Mutational analysis of a minibinder against a Halobacteriales DUF7344 domain

The starting design is a 76-residue helical minibinder that lays its first and third helices against a largely helical site on its target, a DUF7344 domain-containing protein from Halobacteriales.

Target sequence, possibly one domain of the protein: MGERGSDVELTPELTFELLSDRRRRYALAYLSRRNQPVSMEELARHIAAWEGNVSVSEVDDRTVERIKMTLYHNHIPKLSAAGLLERGERNGGQVLEPTDKVNQVEAELQMGLEDGPKKHYTT

Starting binder: NEDDEDDEDSKEYKFKKDIFKEFMSLVKKFGGDTKKMKKIIKKFKKKLKKALKDDFEYFFKLMMRFMMRVLKELQQ

Backbone model:
């Protein structure tokens, strides 16, 4: 029996709690697209770019550092506790990977990012 | 150690959680009554608009999505 159990379910309440934060929504979506481990710095830099509506090369390093701390102390622990991502180690630093459970909230994630940058108001 | 900016987020988080639980309870109770559900949805939409300036649209959509999920389950 190689079936993965579905013993870890994302109830409406847990999903609402996790996705009520824009940074958590973005983080899950980004991790899901990368297909490889992502460092805390890379994730924070992309969140900063998204929030600032700029390229990752234009983000302010002070902003990245603040987001890294928020990720480390708040968002990553919550997502990990819900089984949506796992932490690993690579060269002395944390890396992050999504789990298969992210598929269970893909539609909800897309609702939060449905307009994508710069495409949302054409008639 | 602790970030002070989280105090306001904690209060907003609790509000979102409480309102979501109340809404879902009403959907479970009155989901088959279209007329009553329309009134409930309007009431909660107004509450959310007042409380959630920037996040209103997302949370309202999320509430509607889970409402439809519960209504679908009740049909079975």
């Amino acid at each position: 029996m190689g079936e993965r159990g579905s013993d870890v379910e994302l109830t409406p309440e847990l999903t609402f709690e996790l996705l009520s934060d824009r940074r958590r929504r973005y983080a899950l979506a980004y991790l899901s697209r990368r297909n490889q481990p992502v460092s805390m710095e890379e994730l924070a830099r992309h969140i900063a770019a998204w929030e600032g509506n700029v390229s990752v090369s234009e983000v302010d390093d002070r902003t990245v550092e603040r987001i890294k701390m928020t990720l480390y102390h708040n968002h990553i622990p919550k997502l990990s506790a819900a089984g949506l991502l796992e932490r690993g180690e690579r060269n002395g630093g944390q890396v992050l990977e999504p789990t298969d459970k992210v598929n269970q909230v893909e539609a909800e994630l897309q609702m939060g990012l449905e307009d994508g940058p710069k495409k949302h108001y054409t008639t | 150690n602790e970030d002070d900016e989280d105090d306001e987020d904690s209060k907003e988080y609790k509000f979102k959680k409480d309102i979501f639980k109340e809404f879902m309870s009403l959907v479970k109770k009155f989901g088959g009554d279209t007329k009553k559900m329309k009134k409930i949805i309007k009431k909660f939409k107004k509450k959310l608009k007042k409380a959630l300036k920037d996040d209103f649209e997302y949370f309202f959509k999320l509430m509607m999505r889970f409402m439809m999920r519960v209504l679908k389950e009740l049909q079975q």

From helix 1, binder Tyr13 hydrogen-bonds to target Glu17, Lys16 hydrogen-bonds to the backbone of Ser20, and Phe20 rests on Pro12, Glu13 and Phe16. From helix 3, binder Tyr58, Phe59, Leu62 and Phe66 cover a patch that includes target Pro12, Phe16, Leu19 and Met111, while Lys61 and Arg65 pair with target Glu114 and Glu108, respectively.

All structures and effects on binding described here are computed, not measured. Each mutant is built on, and compared with, the best design so far, called the template. Mutations always refer to the binder.

1. In the mutant carrying p.Asp9Ile and p.Tyr13Asn, both in helix 1, predicted recognition of the target is improved over the starting design. Tyr13 lay against target Glu17 and hydrogen-bonded to it; the shorter Asn13 bonds to Asp21 instead. Ile9 grazes Asp21, where Asp9 had no steady partner, and binder Tyr58 loses touch with target Leu19. The new bond may help, as may removing an acid near Asp21, but the effects cannot be separated. This mutant becomes the template.

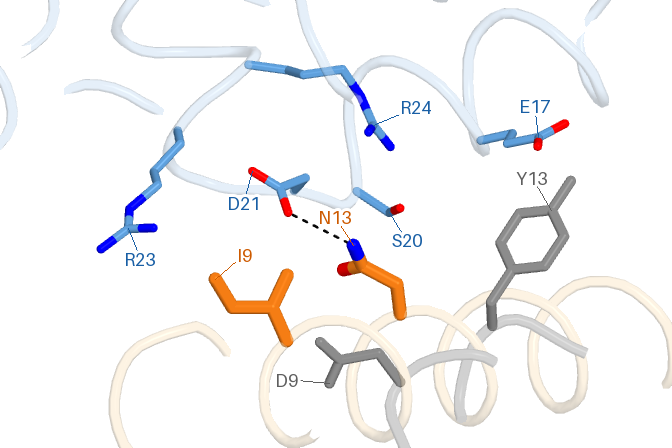
Mutations p.Tyr13Asn and p.Asp9Ile near target Glu17, Ser20, Asp21, Arg23 and Arg24, with old side chains in gray, new ones in orange and target residues in blue. Dashes in these pictures mark polar contacts in a single prediction; some don't hold up in repeat predictions, and the text doesn't count them.

2. After p.Ile9Arg, the binder is predicted to match the template in affinity. The glancing contact with target Asp21 gives way to a position near the like-charged Arg23. Tolerance of such different side chains suggests that position 9 contributes little. Ile9 stays.

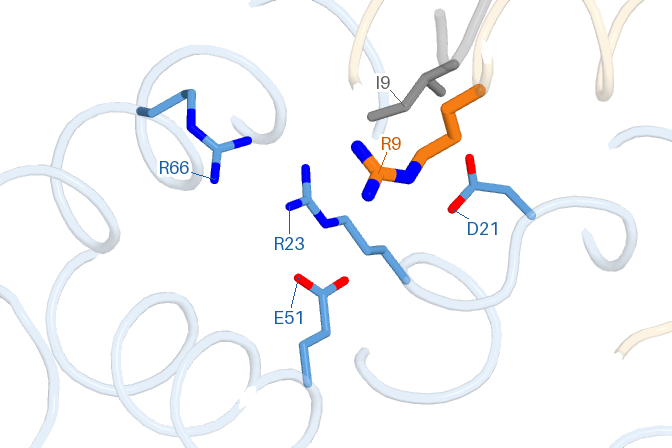
Mutation p.Ile9Arg with target Asp21, Arg23, Glu51 and Arg66.

3. Swapping in p.Glu5Gln and p.Leu62Ala is expected to leave a weaker binder. In helix 3, Leu62 spanned target Phe16, Glu108 and Met111, whereas alanine reaches only Phe16. In helix 1, Gln5 gives up a faint contact with target Arg66. The binder shifts, its Phe66 leaving target Thr15 and its Arg69 meeting Pro12. Lost hydrophobic bulk at 62 is the likelier cause, though it is not isolated. Neither mutation is kept.

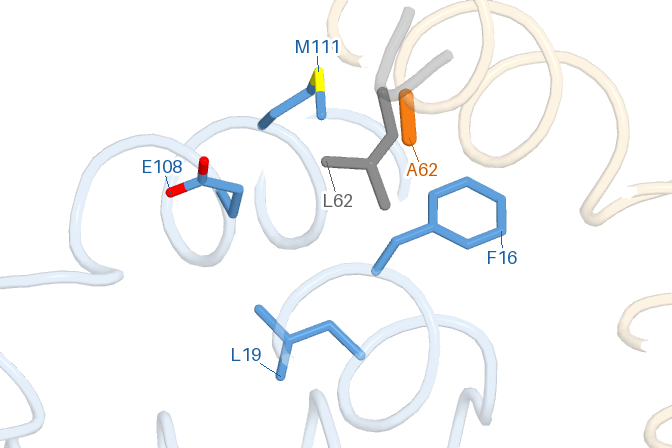
Mutation p.Leu62Ala with target Phe16, Leu19, Glu108 and Met111.

4. When p.Phe66Trp is modeled, the complex is destabilized. Phe66, in helix 3, lies against target Pro12, Thr15 and Phe16; tryptophan retains Pro12 and Thr15 but loses Phe16. A new salt bridge between binder Glu12 and target Arg22 does not compensate. The larger ring probably fits this surface less well, and Phe66 is retained.

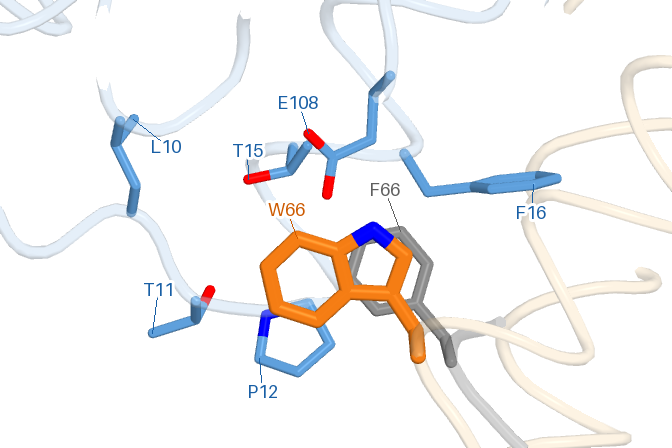
Mutation p.Phe66Trp with target Leu10, Thr11, Pro12, Thr15, Phe16 and Glu108.

5. Together, p.Phe20Leu and p.Asp55Ile are expected to weaken binding greatly. Phe20 covered target Pro12, Glu13 and Phe16, while Asp55, in the loop before helix 3, lay against Arg22 and formed a salt bridge with Arg25. The mutant cannot be placed reliably on the target, so its contacts are unknown. Losing either the aromatic ring or the charge pair could be responsible. The template stands.

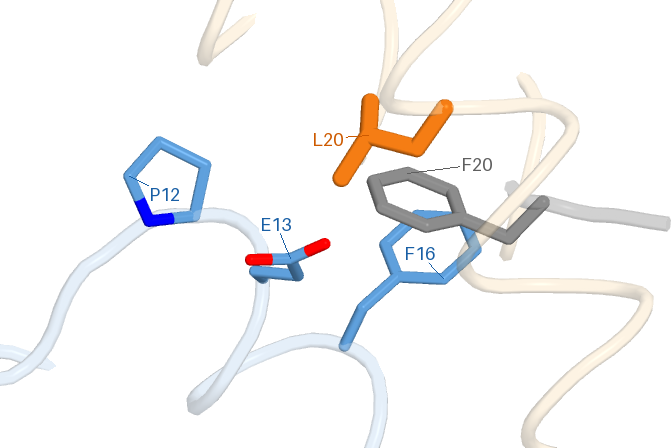
Mutation p.Phe20Leu with target Pro12, Glu13 and Phe16.

6. If p.Phe59Leu were made, binding would be greatly improved, according to the prediction. Leucine touches the same target residues from helix 3 as phenylalanine did, Phe16 and Ser20, so the contacts alone do not explain the gain. A smaller, branched side chain may let the helix settle more comfortably while keeping the surface hydrophobic. The template now includes Leu59.

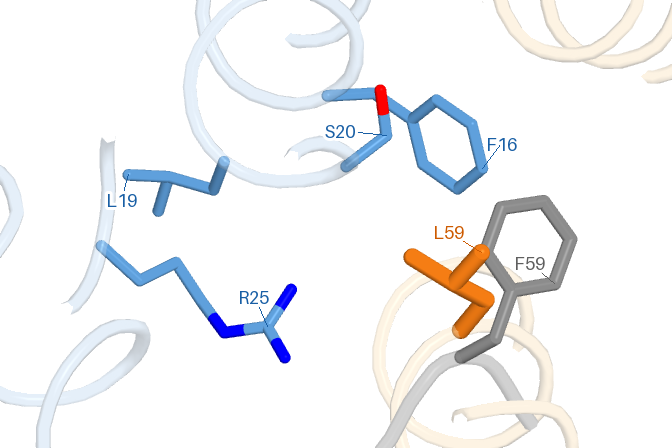
Mutation p.Phe59Leu with target Phe16, Leu19, Ser20 and Arg25.

7. In the mutant combining p.Asp3Ala and p.Asp54His, predicted recognition is far poorer than in the template. Asp3, near the start of helix 1, had no steady target contact, and Asp54, in the loop, only brushed target Arg22. No dependable binding arrangement emerges. Such sparse contacts do not account for the loss, although removing negative charge near an arginine may contribute. Both mutations are dropped.

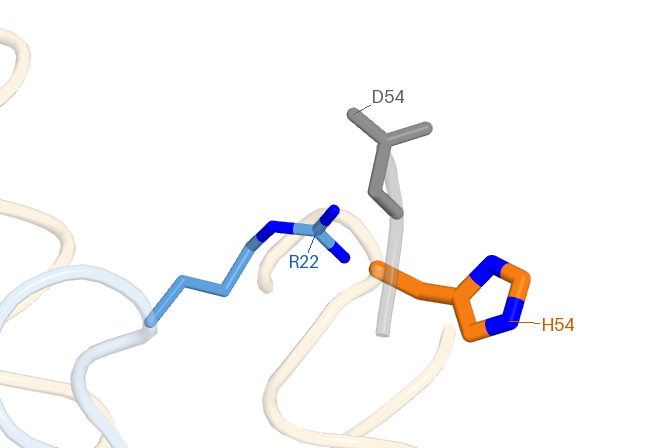
Mutation p.Asp54His, laid onto the earlier design's pose, with target Arg22.

8. After p.Asp3Ala alone, the binder shows parity with the template in predicted affinity. Neither side chain engages the target steadily. This neutral result points to p.Asp54His as the source of the loss in mutant 7. The template is unchanged.

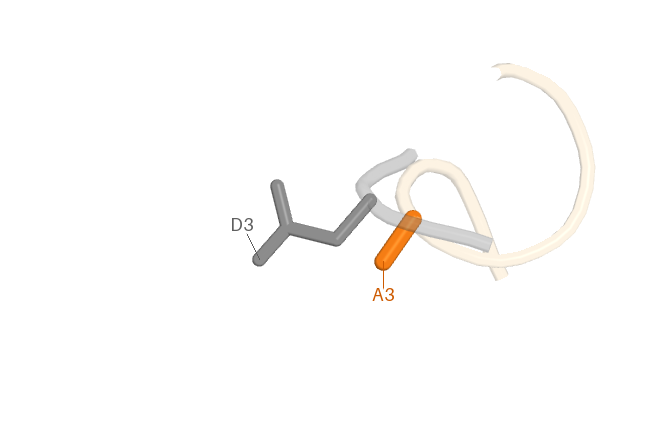
Mutation p.Asp3Ala, with no target residue close enough to be drawn.

9. Swapping in p.Arg69Phe is predicted to leave an about equally good binder. Arg69, in helix 3, forms a salt bridge with target Glu108, which phenylalanine merely skims. The bridge seems dispensable, perhaps because binder Arg65 also pairs with that glutamate in the template. With nothing gained, Arg69 remains.

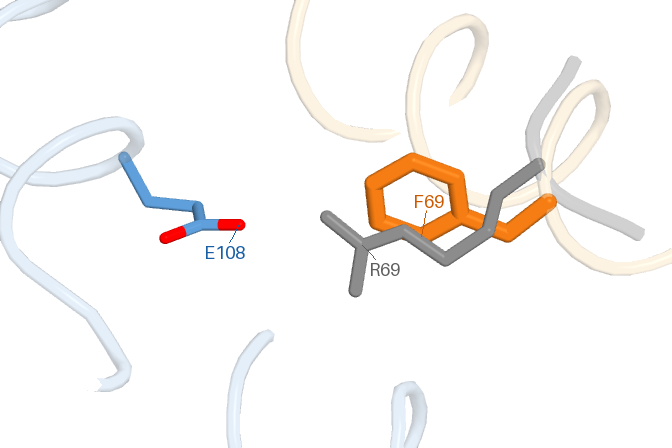
Mutation p.Arg69Phe with target Glu108.

10. When p.Tyr58Arg is modeled, the complex is severely destabilized. Tyr58, early in helix 3, nestles against target Arg25, Met111 and Gly112 and hydrogen-bonds to the backbone of Glu108. The mutant finds no convincing placement. Arginine lacks the aromatic ring and its precisely held hydroxyl, and would bring positive charge toward Arg25; either change could explain the result. Tyr58 is kept.

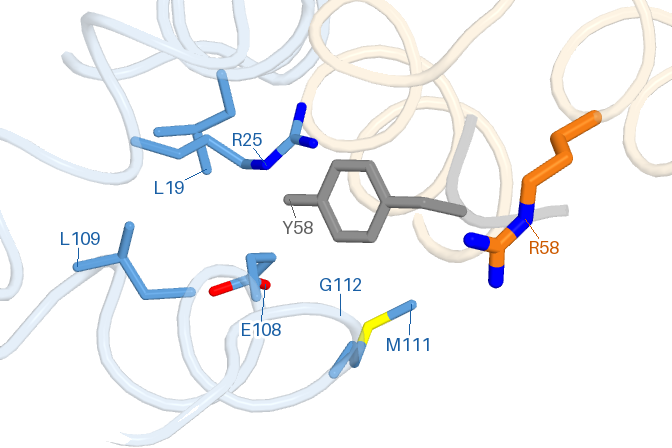
Mutation p.Tyr58Arg, laid onto the earlier design's pose, with target Leu19, Arg25, Glu108, Leu109, Met111 and Gly112.

11. The pair p.Lys17Phe and p.Asp54His is expected to weaken binding sharply. Lys17, in helix 1, lay along target Glu17 in a salt bridge that phenylalanine cannot make, and Asp54 was lightly in touch with Arg22. The mutant's position on the target is uncertain. Since His54 is already suspect, little can be concluded about position 17. Neither mutation is adopted.

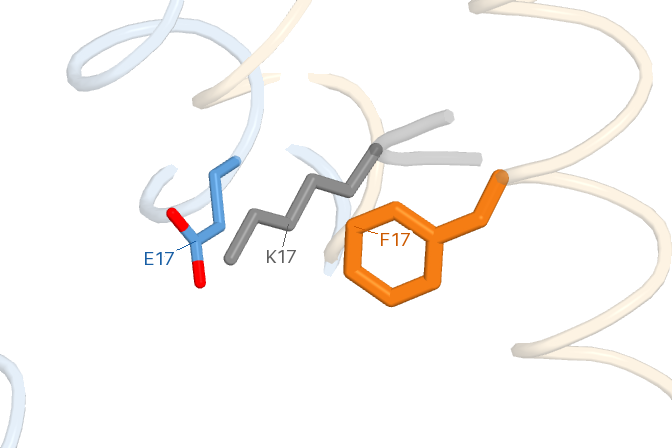
Mutation p.Lys17Phe, laid onto the earlier design's pose, with target Glu17.

12. If p.Phe20Arg were made, the prediction is that binding would be badly compromised. Arginine still touches target Phe16 and reaches Glu17, but abandons Pro12 and Glu13. Along the same helix, binder Lys17 loses its contact and salt bridge with target Glu17, and Asn13 no longer nestles against Asp21. Despite the nearby acids, this spot appears to favor a broad nonpolar ring over a positive charge. Phe20 stays.

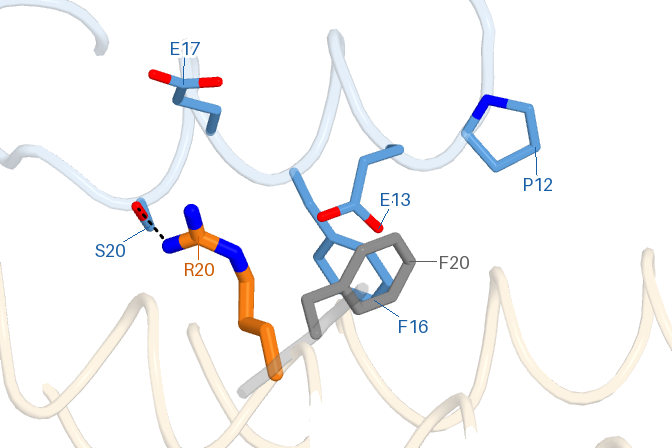
Mutation p.Phe20Arg with target Pro12, Glu13, Phe16, Glu17 and Ser20.

13. In the p.Asn13Leu mutant, predicted recognition is poorer than in the template. Asn13 sits against target Asp21 and hydrogen-bonds to it, while leucine only brushes Ser20 and Asp21. The side chains are similar in size, so the loss probably reflects the missing amide, which supports a role for Asn13 in the gain of mutant 1. Asparagine is retained.

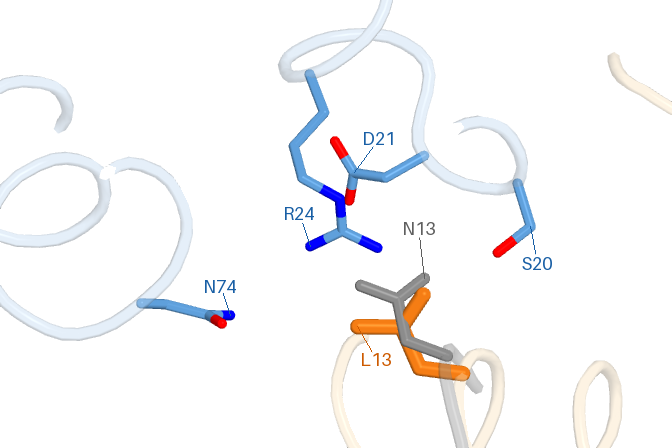
Mutation p.Asn13Leu with target Ser20, Asp21, Arg24 and Asn74.

14. After p.Phe66Tyr, the binder shows a predicted loss in affinity. In the current template, Phe66 touches target Pro12, Thr15 and Glu108. Tyrosine loses Glu108, and on the other interface helix binder Asn13 loses its contact and hydrogen bond with Asp21. As with tryptophan, a larger, more polar ring seems to seat less well here. The template keeps Phe66.

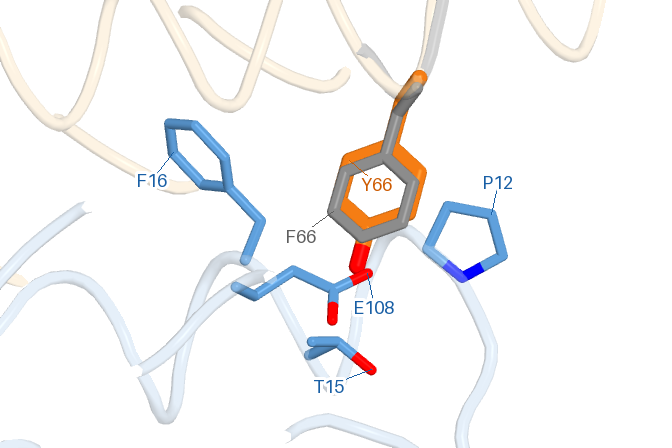
Mutation p.Phe66Tyr with target Pro12, Thr15, Phe16 and Glu108.

15. Swapping in p.Glu2Ser and p.Asp54His is predicted to leave a much weaker binder. Glu2, at the tip of helix 1, rested against target Arg66, and Asp54 grazed Arg22. Both mutations remove an acid from beside an arginine, and no reliable complex results. The recurring His54 is the likelier cause, leaving the effect of Ser2 unknown. The template stands.

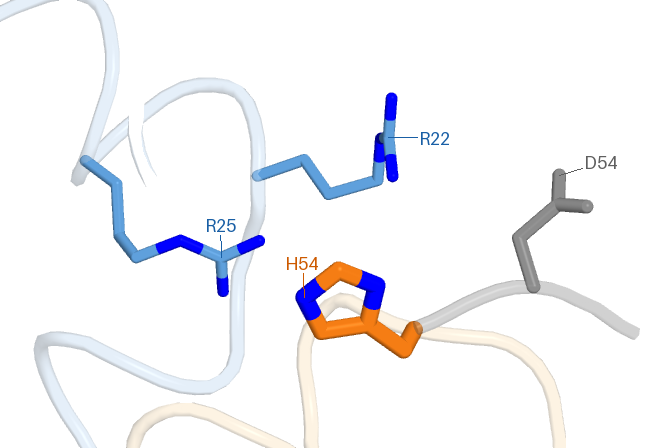
Mutation p.Asp54His, laid onto the earlier design's pose, with target Arg22 and Arg25.

16. When p.Asp3Ala and p.Phe30Tyr are modeled together, the stability of the complex is essentially unaffected. Neither helix 1 position makes steady contact with the target, before or after. The added hydroxyl that was costly at position 66 thus appears harmless away from the interface. Neither mutation is carried forward.

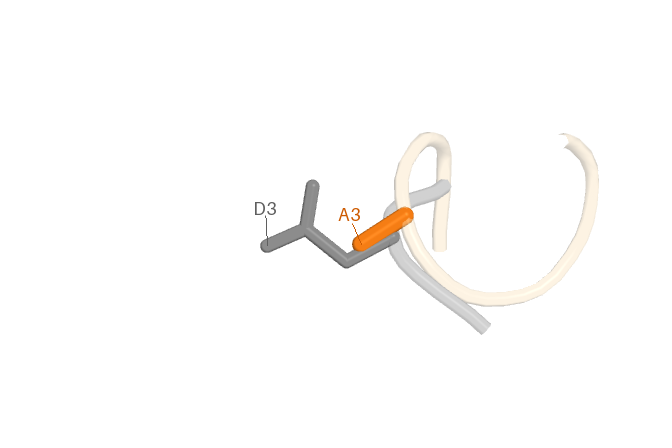
Mutation p.Asp3Ala, which has no target residue near enough to show.

17. Combined, p.Asp54His and p.Arg65His are expected to weaken binding greatly. Arg65, in helix 3, lay across target Glu108 and Met111 and formed a salt bridge with Glu108, which the shorter, mostly neutral histidine would hardly replace. Asp54 had only its light contact with Arg22. The mutant has no trustworthy placement, but neither did any other carrying His54, so the cost of His65 is unresolved. Both are discarded.

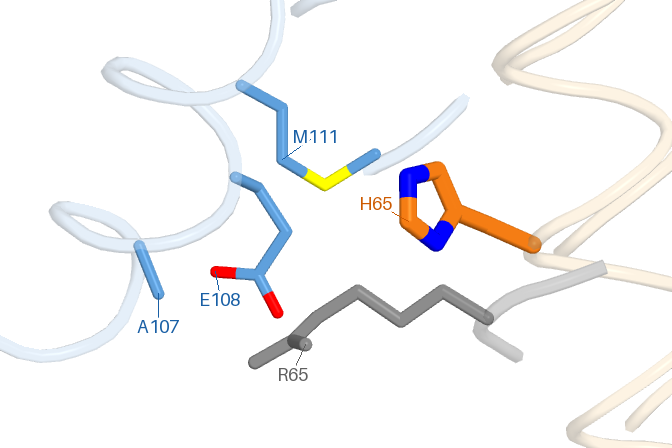
Mutation p.Arg65His, laid onto the earlier design's pose, with target Ala107, Glu108 and Met111.

The best design overall is mutant 6, which carries p.Asp9Ile, p.Tyr13Asn and p.Phe59Leu. It is predicted to bind far better than the starting design, and its interface is modeled with confidence.

Final binder: NEDDEDDEISKENKFKKDIFKEFMSLVKKFGGDTKKMKKIIKKFKKKLKKALKDDFEYLFKLMMRFMMRVLKELQQ

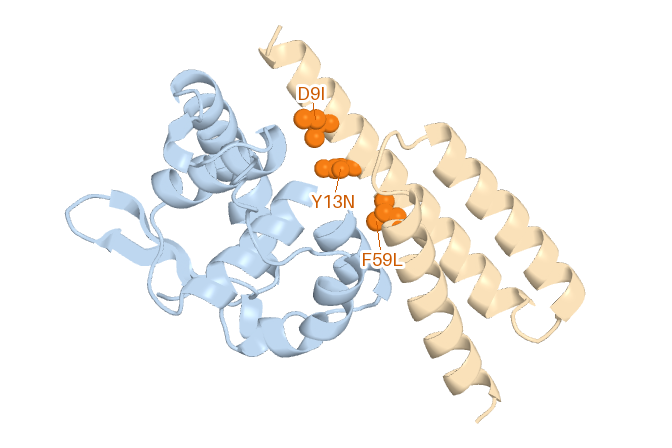
The final complex, with the target in pale blue, the binder in pale orange and side chains that differ from the start as orange spheres.

The predictions favor a closely fitted hydrophobic core around target Pro12, Phe16 and Met111. On the binder, this means phenylalanine at 20 and 66, leucine rather than phenylalanine at 59, and tyrosine at 58, where it can hydrogen-bond to the target backbone. Leucine at 62 also seems important, on the evidence of a double mutant. Arginine at 20 or 58, and tryptophan or tyrosine at 66, are best avoided.

Around this core, the predictions favor a small hydrogen-bonding side chain, asparagine, at binder position 13 facing target Asp21. The loop near target Arg22 and Arg25 is best left acidic at 54 and 55, with histidine at 54 particularly suspect, although neither position was changed alone. The salt bridges from binder Lys17 to target Glu17 and from binder Arg65 to target Glu108 are reasonable to keep, though their individual worth is unknown. Binder positions 3, 9, 30 and 69 tolerate the substitutions tried and appear to offer the most freedom.